# Side-chain swaps in a minibinder for a MarR family regulator

The target is a MarR family DNA-binding transcriptional regulator from Streptomycetaceae.

Target sequence: MLRRAVNRLSRRMRAERPHDGLPSGRLGVLAHLYRAGPATPGAMAAALHVQPQSLTRTLAALAADGMVVRNRDAADRRQYVVELTERGFAAMARDVRHGDAWLRERMDTELNDTEREVLRLAAALLDRLAADD

Starting binder: PSIDEVVDEIEKIVLEFLKENGMDSEENKRKVKTLMNIVKDSFKVGYSVEEVAGYVKLYIQIMFRKAGVKLDDEKLNKVLERVRKSLRKL

Predicted structure:
Amino acid sequence: MLRRAVNRLSRRMRAERPHDGLPSGRLGVLAHLYRAGPATPGAMAAALHVQPQSLTRTLAALAADGMVVRNRDAADRRQYVVELTERGFAAMARDVRHGDAWLRERMDTELNDTEREVLRLAAALLDRLAADD
Amino acid sequence: PSIDEVVDEIEKIVLEFLKENGMDSEENKRKVKTLMNIVKDSFKVGYSVEEVAGYVKLYIQIMFRKAGVKLDDEKLNKVLERVRKSLRKL
């Protein structure tokens, strides 16, 4: 029950993203850079569980849109580090906020005060279960 | 205080920090306005003080890295605590 409910809500929030929003693959790369900071393509491919060639195409598209930049790694000039730009951060943040705004409005219209409080506590518990130590 | 008053306070804090670091160009002031819209909209949606402060932190780090300006982590942390204090007024 819990896993199905979480998955179903997550899918619906994604479906409420704007039509001109970021494709899921691009959003995943930007979100990774937000959480992990600057990263090599190899580290990103490993963390995202994607093929390096697929990641290369996604990074090229993001760079063309000014959402990431590539810098040479100061420690190893043979590789580069991908970094999030202000534009990329703003695009990722806007996309995430749209889904969250939908959820807030849905909770305001579909739930009473008690149910919202129960859900707020449940969210805190879900964060604890998902936390990396 | 209203969210607009808190956002204005945070904007002043961030702009002062940029000025202290030689980062107060007109381009960077426009980037700060973009950041303030992100702060305001995220807080309206119900993001926590820590989540909003995290957005401010990363955005400032990106600005300094792009400009090639060294960012003192201790000074940044002091700025972020002022931002958190301002947000807690809401």
């Amino acid at each position: 029950m819990l896993r199905r409910a979480v998955n179903r809500l997550s899918r619906r929030m994604r479906a409420e993203r704007p039509h001109d929003g970021l494709p899921s693959g691009r959003l995943g790369v930007l979100a990774h850079l937000y959480r992990a900071g600057p990263a090599t393509p190899g580290a990103m491919a490993a963390a995202l569980h994607v093929q390096p060639q697929s990641l290369t195409r996604t990074l090229a598209a993001l760079a063309a849109d000014g959402m990431v930049v590539r810098n040479r790694d100061a420690a190893d000039r043979r590789q580069y580090v991908v970094e999030l730009t202000e534009r990329g951060f703003a695009a990722m943040a806007r996309d995430v906020r749209h889904g969250d705004a939908w959820l807030r409005e849905r909770m305001d219209t579909e739930l009473n005060d008690t149910e919202r409080e129960v859900l707020r506590l449940a969210a805190a518990l879900l964060d604890r279960l998902a936390a990396d130590d | 205080p209203s969210i607009d008053e808190v956002v204005d306070e945070i904007e002043k804090i961030v702009l002062e920090f940029l000025k202290e670091n030689g980062m107060d160009s007109e381009e960077n002031k426009r980037k700060v306005k973009t950041l303030m819209n992100i702060v305001k909209d995220s807080f309206k949606v119900g993001y926590s003080v820590e989540e909003v402060a995290g957005y401010v932190k990363l955005y400032i780090q990106i600005m300094f890295r792009k400009a090639g300006v060294k960012l003192d982590d201790e000074k940044l942390n002091k700025v972020l605590e002022r931002v958190r204090k301002s947000l807690r007024k809401l």

Every structure and effect on binding here is a computer prediction, presumably a reasonable guess, and none is measured.

## K31L

Can leucine replace lysine at position 31 in the binder's second helix? K31L is computed to be unfavorable. K31 forms a salt bridge with target E86, which leucine cannot do, and the mutant has no reliably predicted placement. The starting design remains the incumbent, the best so far.

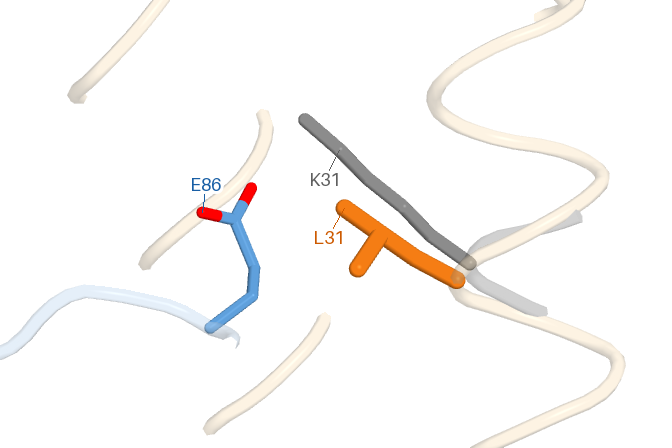
K31L overlaid on the earlier pose near target E86, with the old side chain gray, the new one orange and target residues blue. Only one of the repeated predictions is pictured each time, with dashes for its possible hydrogen bonds; some don't hold up in repeat predictions, and the text doesn't count them.

## K66R

What does arginine do at position 66, in the binder's third helix? K66R is computed to be strongly favorable. Lysine only grazes target E86, whereas arginine forms a salt bridge with it and rests against target T85, perhaps thanks to its longer reach and broader charged tip. This mutant becomes the incumbent.

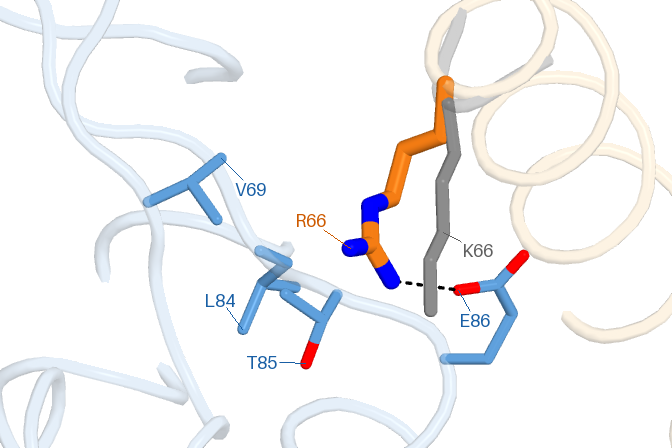
K66R with target V69, L84, T85 and E86.

## G54M

What if the third helix's G54 gains a side chain? G54M is computed to be unfavorable and is dropped. Glycine has no steady target contact, and methionine merely brushes target Y34. Meanwhile, binder V45 loses a backbone hydrogen bond to target R104, suggesting that the added bulk shifts the fit.

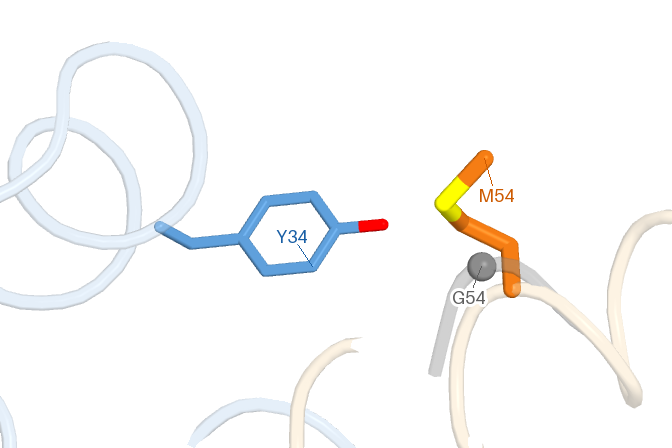
G54M with target Y34.

## Y55D

How does aspartate compare with the tyrosine next door? Y55D is computed to be neutral, so Y55 stays. Tyrosine lies against target Y34, F89 and A93; aspartate keeps F89, hydrogen bonds to Y34 and forms a salt bridge with target R97.

Binder I38 and R66 gain contacts with target A93 and V69, respectively, but binder D41 and V45 both lose R97, including D41's salt bridge. The gains and losses may cancel.

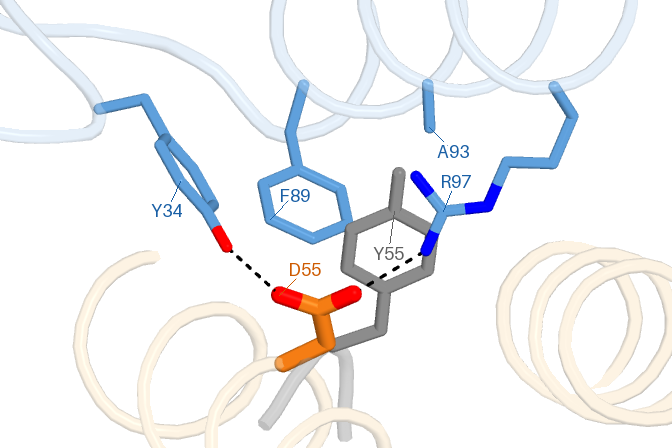
Y55D with target Y34, F89, A93 and R97.

## D41Q

Can an uncharged amide serve at the second helix's position 41? The computed effect of D41Q is strongly unfavorable. Aspartate pairs with target R97 in a salt bridge, while the glutamine mutant cannot be placed with confidence. Losing the negative charge is a likely cause, and D41 stays.

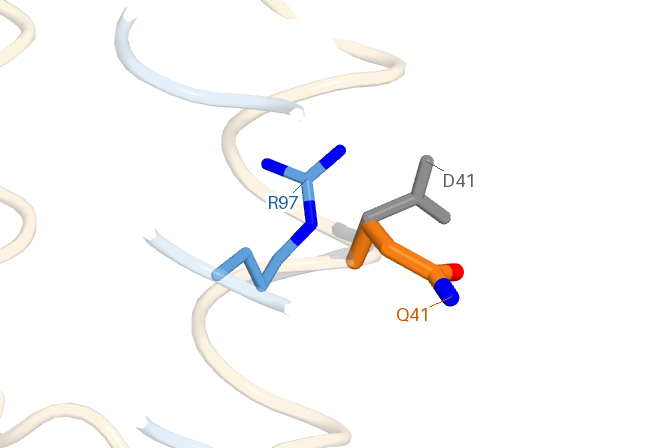
D41Q overlaid on the earlier pose near target R97.

## K31E

What happens when binder position 31 reverses its charge? K31E is computed to be highly unfavorable and is set aside. No dependable complex is predicted. Glutamate would probably repel target E86, lysine's salt bridge partner, and together with K31L this points to a preference for positive charge here.

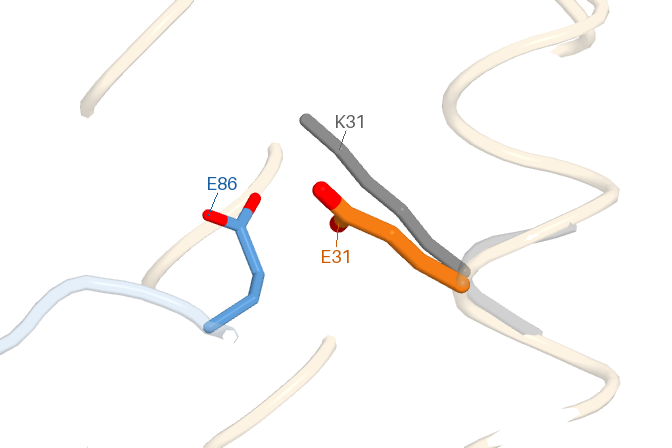
K31E overlaid on the earlier pose near target E86.

## R65K

Does it matter which basic residue occupies position 65 in the third helix? R65K is computed to make little difference. Both side chains form a salt bridge with target E83, so either seems to suffice. The incumbent keeps R65.

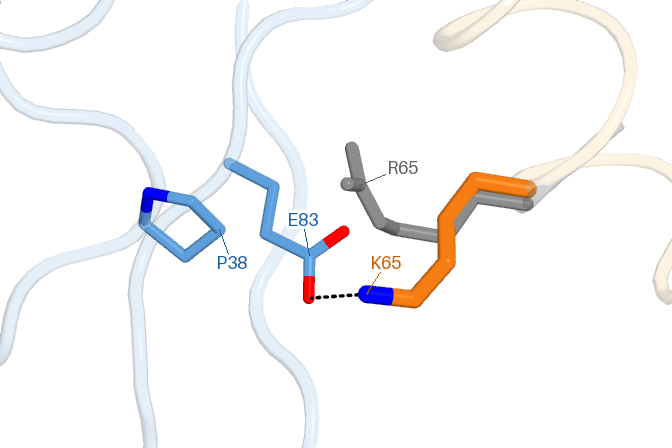
R65K with target P38 and E83.

## L58V

How does a smaller hydrophobic residue fare at the third helix's position 58? L58V is computed to be favorable. Valine sits against target Y34 and F89, just as leucine does, and binder R65 gains contact with target P38. The shorter side chain may let the helix settle differently, though the contacts don't establish that. The new incumbent carries L58V/K66R.

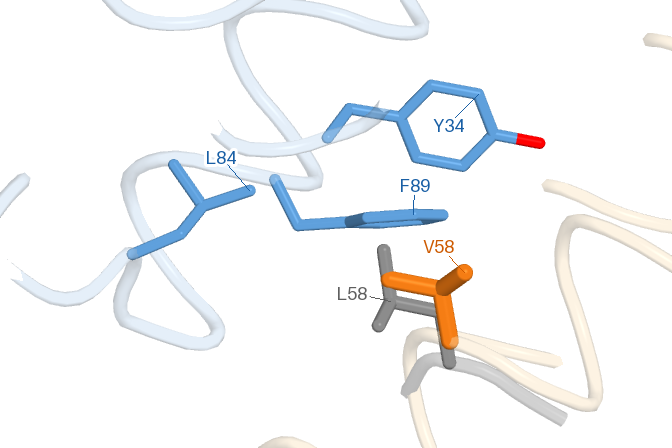
L58V with target Y34, L84 and F89.

## R65K alongside V58

With V58 in the binder, how does lysine do at 65? R65K is again computed to be neutral, and R65 stays. Arginine now leans on target P38 and E83. Lysine gives up P38 but forms a salt bridge with E83, apparently an even trade.

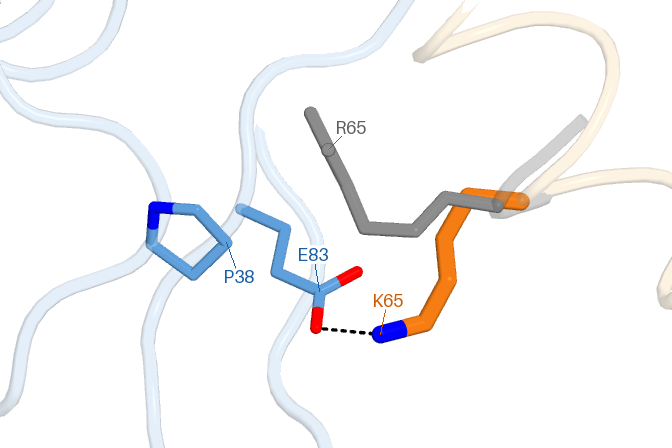
R65K in the V58 binder, with target P38 and E83.

## R66K

What if binder position 66 returns to lysine? The computed effect of R66K is roughly neutral. In this incumbent, arginine rests on target V69, while lysine just skims target E86. Arginine's earlier salt bridge is absent here, so its advantage may depend on the surrounding design. R66 is retained.

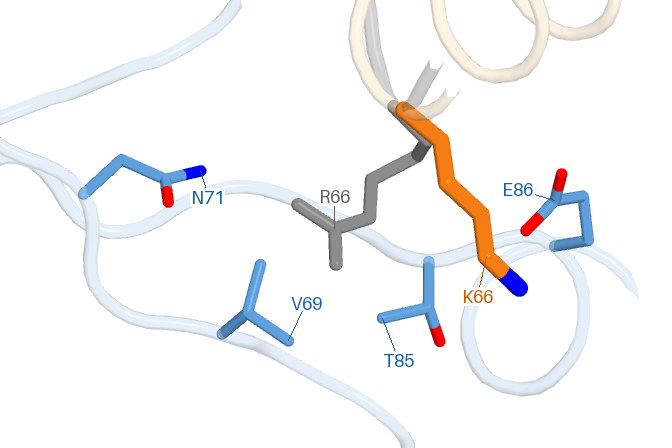
R66K with target V69, N71, T85 and E86.

## Y47A

What comes of trimming Y47, in the loop between the binder's second and third helices? Y47A is computed to be unfavorable. Tyrosine presses against target R97 and D100 and hydrogen bonds to D100. Alanine hardly reaches target R104, and binder Y55 loses target A93. The ring and hydroxyl probably help seat the loop, and Y47 stays.

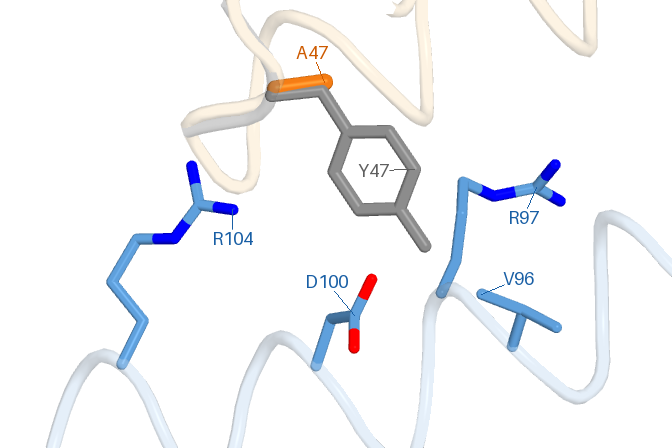
Y47A with target V96, R97, D100 and R104.

## R66Y

Does an aromatic ring suit binder position 66? R66Y is computed to be strongly unfavorable and is discarded. Arginine's contact with target V69 gives way to a glancing touch on target E86, and binder M63 loses its own E86 contact. Since lysine is tolerated, the cost may come from lost charge or a rigid ring.

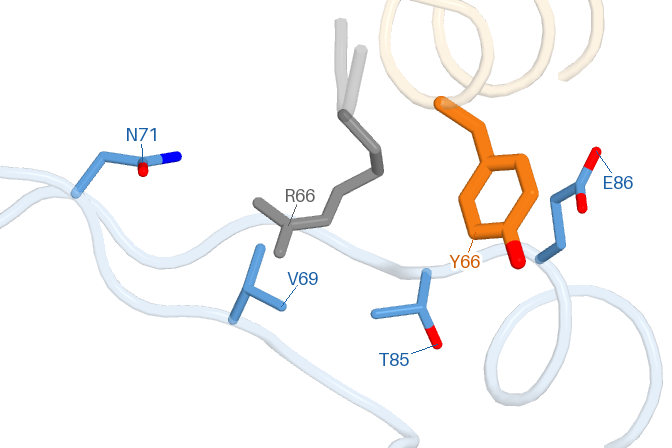
R66Y with target V69, N71, T85 and E86.

## D41Y

And tyrosine at binder position 41? D41Y is computed to be very unfavorable, leaving the incumbent unchanged. The ring lies against target R97 and H98 but lacks aspartate's salt bridge, and binder V45 loses contact with R97. As with glutamine, the missing charge is a plausible explanation.

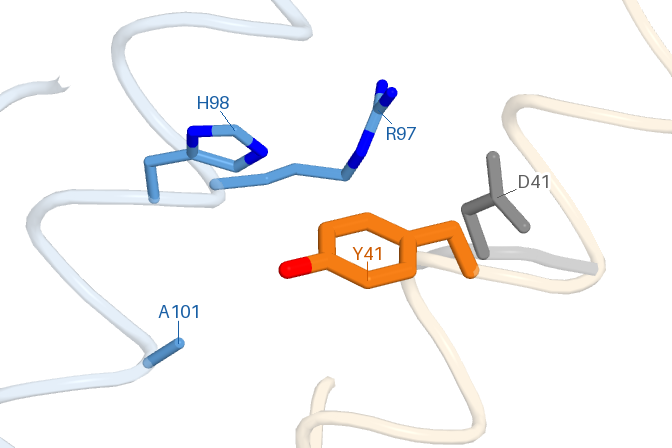
D41Y with target R97, H98 and A101.

## R65Y

Can tyrosine stand in for binder R65? The R65Y swap is computed to be unfavorable and is not kept. Where arginine contacts target P38 and E83, tyrosine scarcely meets E83. That acidic neighbor seems better matched by a flexible, positive side chain.

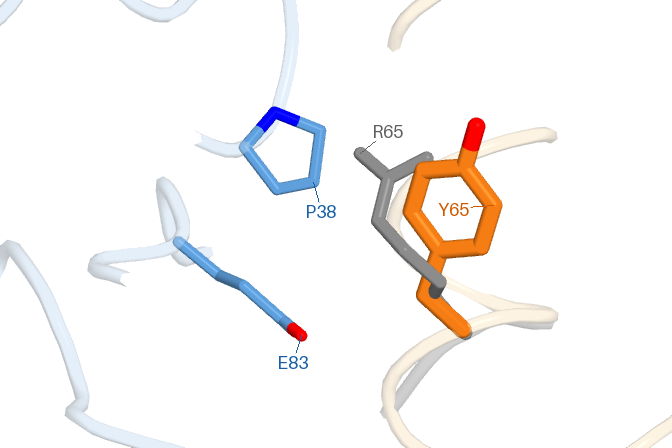
R65Y with target P38 and E83.

## I38K

What does a charge do at the second helix's position 38? I38K is computed to be highly unfavorable. Isoleucine nestles against target F89 and A90, while the lysine mutant has no trustworthy predicted arrangement. Burying a charge against this nonpolar patch is probably costly, and I38 stays.

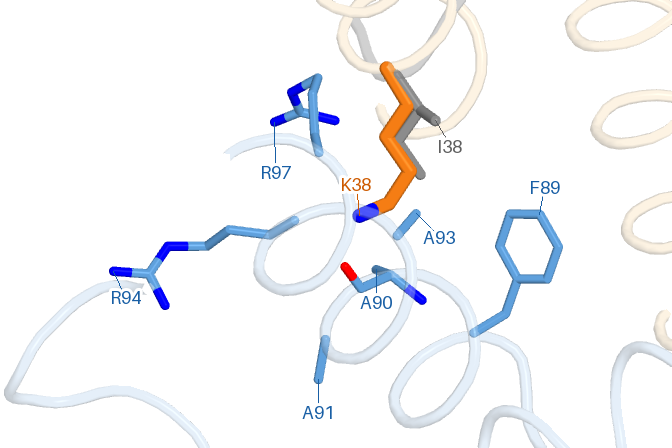
I38K overlaid on the earlier pose near target F89, A90, A93 and R97.

## R66E

How does an acid fare at binder position 66? The computed effect of R66E is strongly unfavorable, so arginine remains. R66 contacts target V69, but the glutamate mutant's placement is uncertain. Repulsion from nearby target E86 would fit the preference for arginine or lysine here.

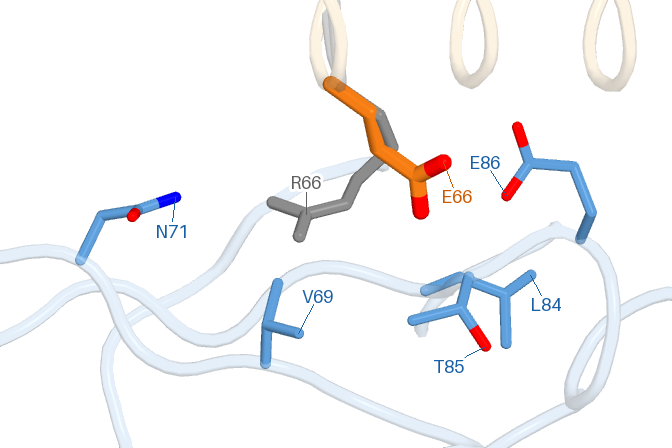
R66E overlaid on the earlier pose near target V69, T85 and E86.

## L58V/K66R and what this target wants

The best design overall is L58V/K66R, computed to be far more favorable than the start.

Final binder: PSIDEVVDEIEKIVLEFLKENGMDSEENKRKVKTLMNIVKDSFKVGYSVEEVAGYVKVYIQIMFRRAGVKLDDEKLNKVLERVRKSLRKL

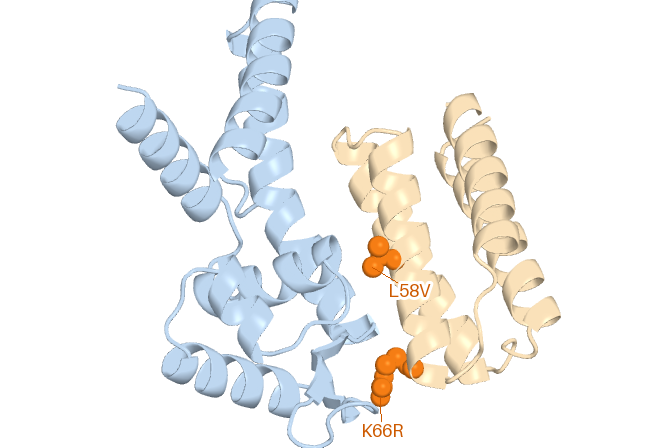
The whole final complex, with the target pale blue, the binder pale orange and the L58V/K66R side chains as orange spheres.

The predictions favor a hydrophobic center around target F89, covered by binder I38, Y55, V58, Y59 and I62. Position 38 appears to need a nonpolar side chain, valine is preferred to leucine at 58, and 55 tolerates aspartate. Y59 and I62 are untested.

Around that center, they favor complementary charges on the binder: lysine at 31 for target E86, aspartate at 41 for target R97, and arginine or lysine at 65 and 66, near target E83 and E86. Arginine is the safer choice at 66, since lysine matches it only alongside V58. In the loop, they favor tyrosine at 47, hydrogen bonded to target D100.

The largest predicted penalties come from an acid at binder position 31 or 66, tyrosine at 66, lysine at 38, or removing the charge at 41. Leucine at 31, alanine at 47, methionine at 54 and tyrosine at 65 are also best avoided.